# A minibinder for a Sphingobacteriaceae ester cyclase

A phenylalanine on an open strand edge marked this site on the target, an ester cyclase from Sphingobacteriaceae. The starting binder, 86 residues long, paired its first strand with that edge and laid its first helix across the neighbouring sheet.

Target sequence: MPDLQFKIDFIVASENQVASRLIFHCTPKAEFKGIPVNGRKVLFAEHVFYKLLDDKISEVSLLIDTDAIRAQISQ

Starting binder: SSLLRALIKYIALNAILRYIERFGIPSRISVEADTREPEMTIDADPEKPRLEVYIDGGEVELEIEADTPEELIEKIREQLRRWLRR

Structure prediction before any mutation:
Amino acid sequence: MPDLQFKIDFIVASENQVASRLIFHCTPKAEFKGIPVNGRKVLFAEHVFYKLLDDKISEVSLLIDTDAIRAQISQ
Amino acid sequence: SSLLRALIKYIALNAILRYIERFGIPSRISVEADTREPEMTIDADPEKPRLEVYIDGGEVELEIEADTPEELIEKIREQLRRWLRR
């Protein structure tokens, strides 16, 4: 049904920072790093950190578990 | 709880935009927040791109429609700016 499905696993917040962990279950339409997905559903985590300055997001830093994606596509 | 709900919506929309940048525009989107706040589900139809955000199992809280996927992306970016007030 959905080709993009994700869950917000948890959120941690402080006065000026927010951290989140997302879990994706999705079927990407584009190739991932030159490797076709072949219609397969991939499972991977994404961690996103936000810094706030004067009530505005001043920085976004993220990590995506690309090794998990690559391993699943290569199977 | 109102801060948590706003944060969840922001995180979900930002995650969708970043996904699109890497993987292309999805046909259908489903988002779940595993917290004690209401669940959020987002649907996007590529032939008539539409983003709907649901609260409490069915009440639409946010709806964005567009004629093209590119227009939908720009409207989502604008909504994120509005939620930050600046």
């Amino acid at each position: 049904m959905p080709d993009l499905q994700f869950k917000i696993d948890f959120i941690v917040a402080s006065e000026n920072q927010v951290a989140s962990r997302l879990i994706f279950h999705c079927t990407p339409k584009a190739e991932f790093k030159g490797i076709p997905v072949n219609g397969r559903k991939v499972l991977f985590a994404e961690h996103v950190f936000y810094k706030l300055l004067d009530d505005k997001i001043s920085e976004v830093s993220l990590l995506i578990d690309t090794d998990a994606i690559r391993a699943q596509i290569s199977q | 709880s109102s801060l948590l709900r706003a944060l969840i919506k922001y995180i979900a929309l930002n995650a969708i935009l970043r996904y699109i940048e890497r993987f292309g525009i999805p046909s259908r989107i489903s988002v779940e927040a595993d917290t004690r706040e209401p669940e959020m589900t987002i649907d996007a139809d590529p032939e008539k791109p539409r983003l709907e955000v649901y609260i409490d199992g069915g009440e639409v809280e946010l709806e964005i429609e567009a004629d093209t996927p590119e227009e939908l992306i720009e409207k989502i970016r604008e909504q994120l700016r509005r939620w930050l007030r600046r």

All structures and binding effects here were computed predictions, not measurements. Each mutant carried swaps in the binder and was compared with the parent sequence, meaning the best design up to that point.

## The far end of helix 1 and the paired strand

Mutant 1 combined Y19→R and R22→S. Y19 had rested on target L4, F24 and C26, and R22 on target I64. The predicted effect on binding was unfavorable. No reliable pose emerged, but a charged arginine would plausibly fit poorly among the tyrosine's nonpolar neighbours.

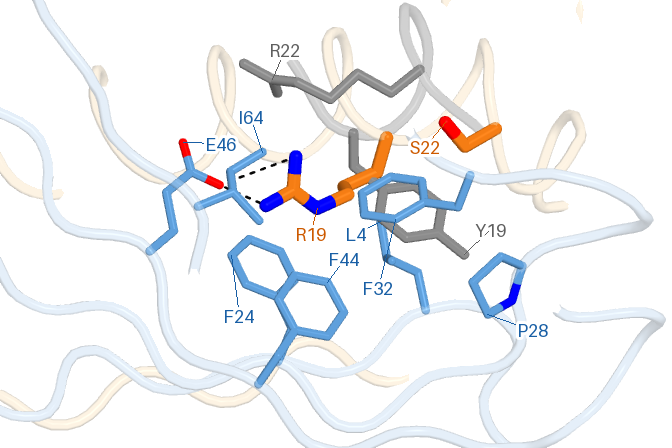
Y19→R and R22→S near target L4, F24 and I64, with old side chains gray, new ones orange and target residues blue. Only one of the repeated predictions is pictured each time, with dashes for its possible hydrogen bonds; a bond that most other predictions lack is treated as absent in the text.

Mutant 2 carried P26→L and E32→D. P26 had touched target L4, while E32 lay against target K7 and made backbone hydrogen bonds with target F6 and I8. With these swaps, the complex was predicted to form less readily. The binder's placement was uncertain, though losing a rigid proline and adding aspartate, a poor strand former, could both have unsettled the pairing.

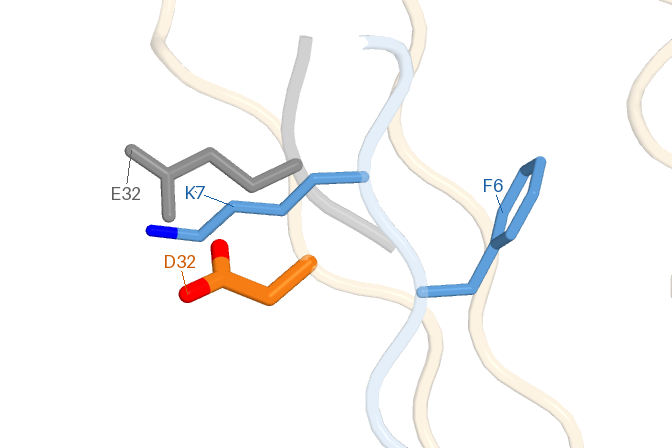
E32→D beside target F6 and K7.

Mutant 3 brought together Y19→L, F23→G and S30→R. Y19 had covered target L4, F24 and C26. F23 had nestled among target P28, F32 and F44, its backbone bonded to target K29 and A30. S30 had touched target P2 and paired with target L4 and F6. Predicted binding favored the parent sequence by a wide margin. There was no dependable pose, but removing two aromatic rings probably cost much buried surface.

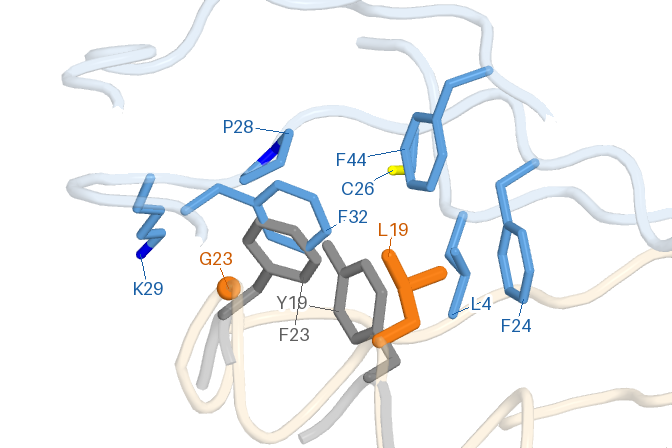
Y19→L and F23→G among target L4, F24, P28, F32 and F44.

Mutant 4 introduced I16→M and I25→E. I16 had leaned on target F6, and I25 had only grazed target K29. The pair was computed to be unfavorable for binding. The model again could not place the binder with confidence, leaving the cause open.

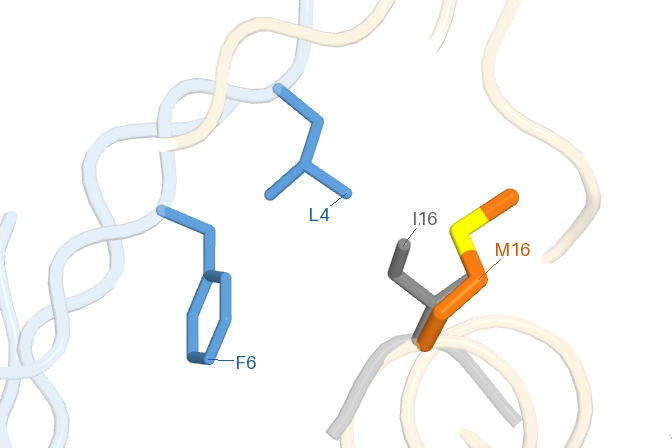
I16→M near target L4 and F6.

## The chain ends and strand 1

Mutant 5 carried L3→R, S30→Y and L84→V. L3 had made no lasting contact, S30 had sat by target P2 in the strand pairing, and L84 had touched target I57. The complex was predicted to form more readily, and this became the parent sequence.

R3 hydrogen-bonded to the backbone of target S14. Y30 kept the pairing and also reached target Q5, as a long, strand-friendly side chain might. V84 made little contact, but nearby binder residues engaged target L53, K56 and I57. Any of these changes could have contributed.

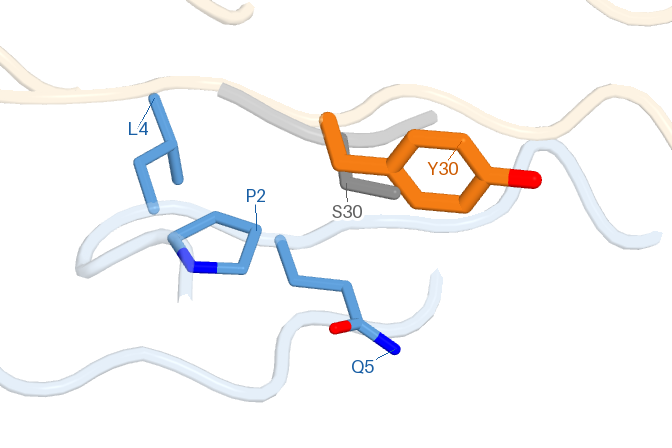
S30→Y beside target P2, L4 and Q5.

Mutant 6 paired W83→F with R85→V. Both old residues had made backbone hydrogen bonds with target I57, and R85 had also touched target L53 and formed a salt bridge with target D54. The predicted advantage went to the mutant, which replaced the parent sequence. F83 only brushed the target, while V85 lay against target L52 and D55 and bonded to the latter's backbone. A compact nonpolar residue may have suited this turn, although the lost hydrogen bonds and salt bridge made the gain hard to explain.

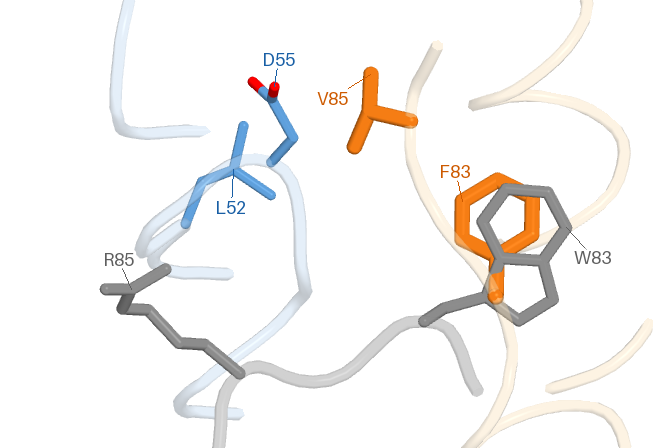
R85→V and W83→F near target L52 and D55, with the old binder laid onto the new pose.

## Helix 1 and strand 1 on the target's sheet

Mutant 7 combined L4→Q, I11→L and A33→Q. Binder I11 had sat among target I8, I11, L22 and Y50. Binder L4 had skimmed target I11, and A33 had touched target I8. The modelled effect on binding was unfavorable. L11 kept its neighbours and added target S20, while both glutamines made only glancing contact. Weaker packing at position 33 was a possible cause, but the contacts did not settle it.

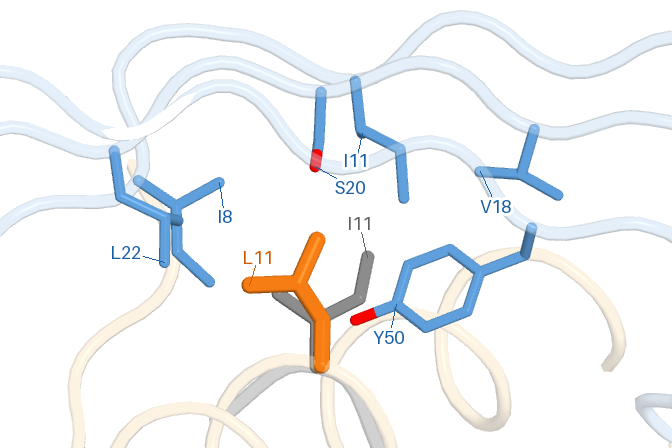
I11→L among target I8, I11, S20, L22 and Y50.

Mutant 8 carried R18→K, F23→L and Y30→A. R18 had formed a salt bridge with target E46 and touched target L62. F23 had filled the space by target P28, F32 and F44, and Y30 had covered target P2 and Q5. The complex was predicted to form far less readily. K18 held no steady contact, L23 kept only target P28 and lost its backbone bonds, and A30 stayed paired but left target Q5. The smaller side chains apparently could not reach as far, even where charge or hydrophobicity was preserved.

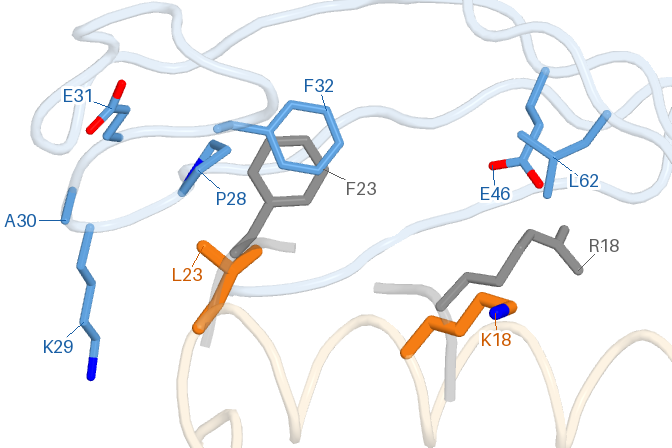
F23→L and R18→K near target P28, F32, E46 and L62.

Mutant 9 introduced I11→M and R81→F. Binder I11 had contacted target I8, I11, L22 and Y50, whereas R81 had barely reached target K56. The parent sequence held a large predicted advantage. M11 traded target L22 for S20, and F81 found no stable partner. Flexible methionine may have filled the site less snugly than isoleucine, though such small contact changes hardly explained the size of the loss.

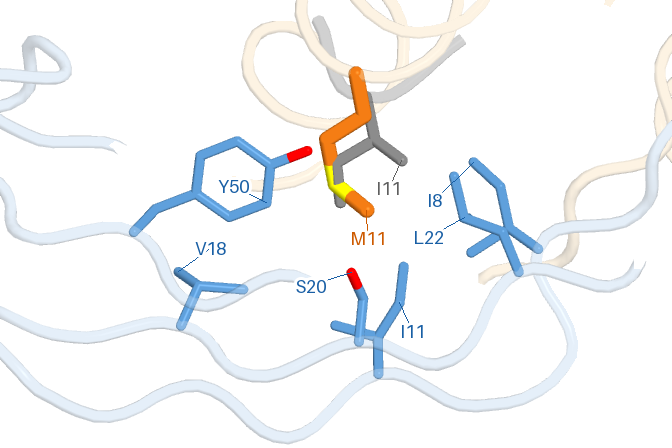
I11→M among target I8, I11, S20, L22 and Y50.

Mutant 10 made the strand swaps I29→F and V31→W, where the old residues had touched target L4 and F6, respectively. The computed effect was unfavorable for binding. F29 added target F6 and W31 spread to target K7 and I8, but binder E32 lost its contact with target K7 and its backbone bond to target I8. The bulky rings may have pried open the end of the pairing.

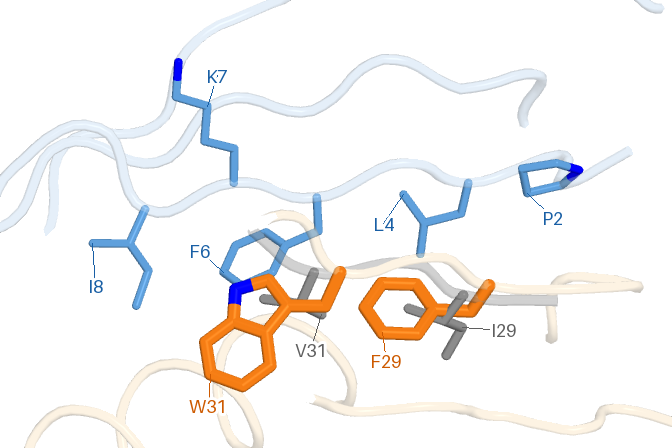
I29→F and V31→W along target L4, F6, K7 and I8.

Mutant 11 combined R22→N and R28→Y. In the parent sequence, R22 had touched target F32 and I64 and formed a salt bridge with target E46. R28 had lain on target P2, its backbone bonded to target D3 and L4. After the swaps, the complex was expected to form less readily. Y28 reproduced the old contacts, but N22 kept only target F32. Losing the long, charged side chain at position 22 was the likelier cause.

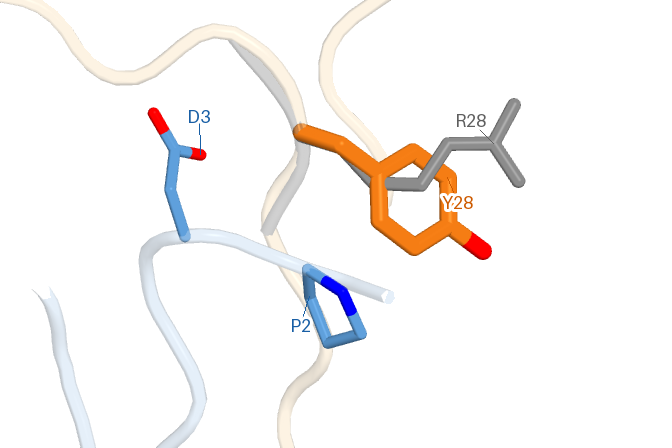
R28→Y beside target P2 and D3.

## Around target I11, Y50 and E46

Mutant 12 carried Y10→V and I11→Y. Y10 had rested on target Y50 and I57, and binder I11 on target I8, I11, L22 and Y50. The predicted binding comparison favored the parent sequence. V10 barely met target I57, and Y11 left target I8 and L22 for V18 and I57. Binder R3, L7 and R22 also lost contacts, suggesting that moving the ring one position had shifted the helix.

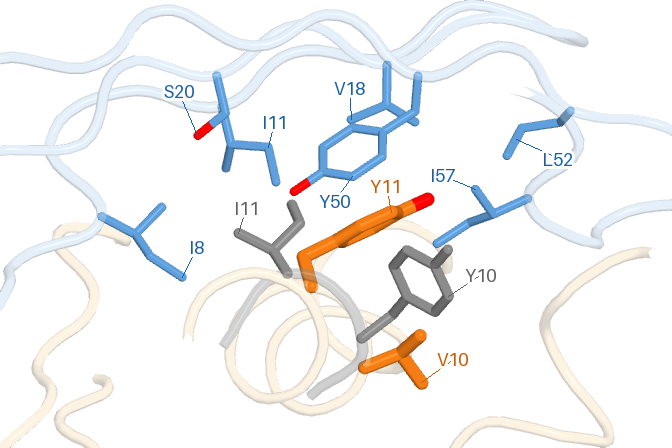
I11→Y and Y10→V near target I8, I11, V18, Y50 and I57.

Mutant 13 paired I8→V with A33→E. Binder I8 had packed against target I11, and A33 against target I8. The swaps were predicted to be unfavorable for binding. V8 only skimmed the target, while E33 still touched target I8. Valine was perhaps too short, and glutamate, like glutamine before it, may have been too polar for its neighbour.

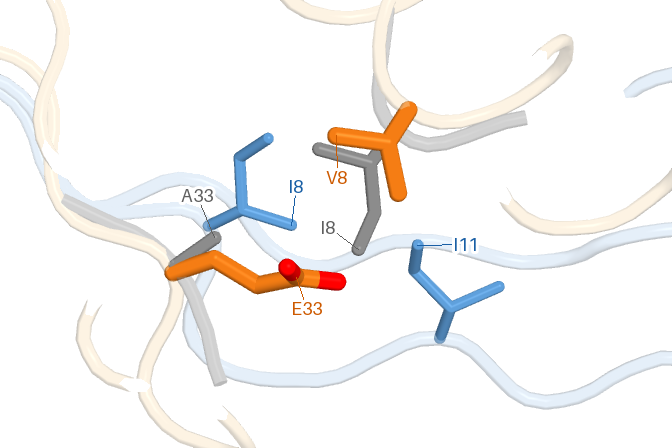
I8→V and A33→E near target I8 and I11.

Mutant 14 introduced N14→D and F83→Y. By this stage N14 only brushed target Y50, and F83 only brushed target D55 and K56. The modelled complex formed more readily, making this the new parent sequence. D14 hydrogen-bonded to target Y50, while Y83 remained peripheral. A carboxylate is a strong acceptor for a tyrosine hydroxyl, which made D14 the likelier contributor, though it was not tested alone.

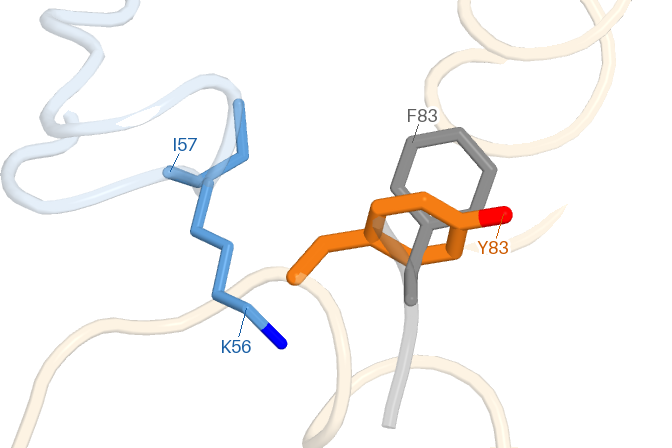
F83→Y beside target K56 and I57.

Mutant 15 combined Y19→F and R22→H. Y19 had touched target L4, F24 and C26, and R22 had spanned target F32, E46 and I64. The predicted advantage lay heavily with the parent sequence. F19 lost target F24, H22 kept only target F32, and binder S27 lost its hydrogen bond to target K29. The missing salt bridge probably mattered, as may the tyrosine's hydroxyl.

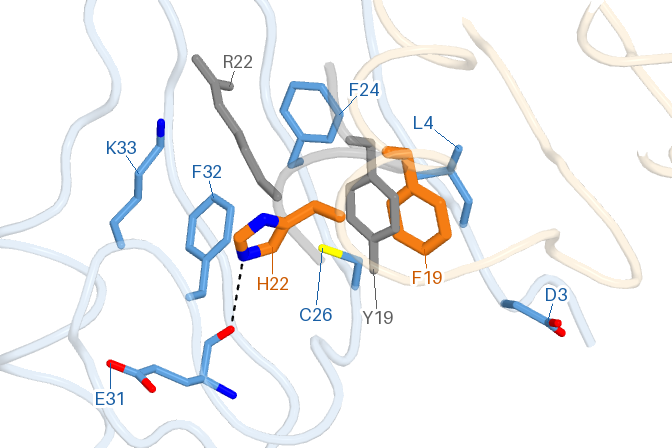
Y19→F and R22→H near target L4, F24, C26 and F32.

## The start of helix 1

Mutant 16 carried R3→L, A44→L and L62→I. R3 had hydrogen-bonded to the backbone of target S14 and E15, while binder A44 and L62 had no lasting target contact. The computed effect was about neutral for binding, and the parent sequence was kept. None of the new residues held on to the target. The bonds from R3 therefore seemed to be worth little, perhaps because water competed for them.

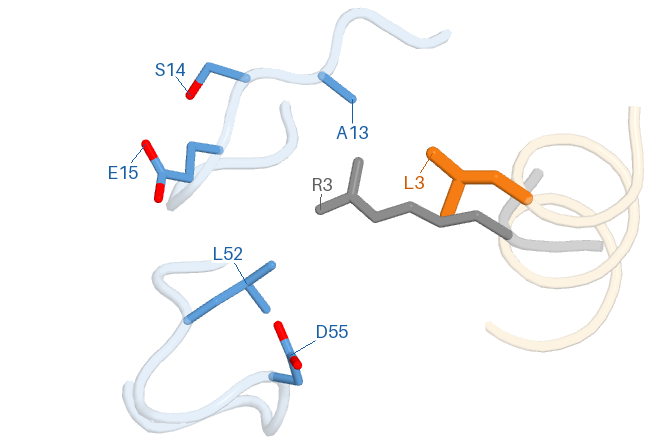
R3→L near target S14, E15 and D55.

Mutant 17 paired I8→M with Y10→F. Binder I8 now only grazed target I8 and I11, and Y10 lay on target Y50 and I57. The complex was predicted to form far more readily, and both swaps were kept. M8 packed against target I11, F10 retained the tyrosine's partners, and binder I11 gained target S20. Methionine's reach and a ring with no hydroxyl to bury may both have helped, consistent with the poorer showing of the mutants carrying valine at either position.

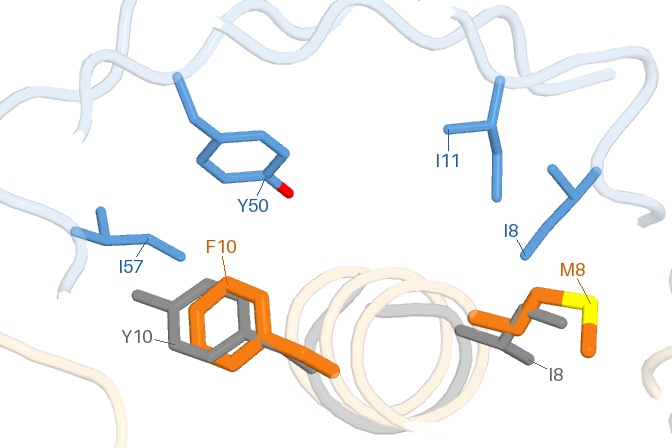
Y10→F and I8→M near target I8, I11, Y50 and I57.

## The assembled interface

Mutant 17 was the best design overall, with a confidently modelled interface and much better predicted binding than the start. It carried L3→R, I8→M, Y10→F, N14→D, S30→Y, W83→Y, L84→V and R85→V.

Final binder: SSRLRALMKFIALDAILRYIERFGIPSRIYVEADTREPEMTIDADPEKPRLEVYIDGGEVELEIEADTPEELIEKIREQLRRYVVR

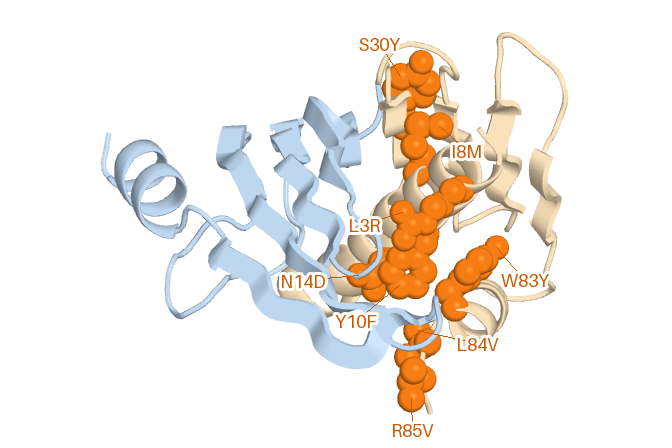
The final complex, with the target pale blue, the binder pale orange and side chains that differ from the start as orange spheres.

## What the target wants

The predictions favored a binder strand paired with target D3 to I8, beside a helix covering the nonpolar sheet. Since swaps always came in groups, the preferences at single positions remained inferences.

On the helix, the favored residues were a long nonpolar side chain at 8 for target I11, phenylalanine at 10 for target Y50 and I57, isoleucine at 11, and a hydrogen-bond acceptor at 14 for target Y50. Further along, the predictions favored arginines at 18 and 22 for target E46, tyrosine at 19 for target L4, F24 and C26, and phenylalanine at 23 for target P28, F32 and F44.

On the strand, they favored modest branched side chains at 29 and 31, tyrosine at 30 and alanine at 33. Valine at 85 suited the turn around target D55, while position 3 appeared tolerant. The changes to avoid were shrinking or replacing the helix residues at 18, 19, 22 and 23, substituting the isoleucine at 11, crowding target F6 with large rings, and placing polar side chains against target I8.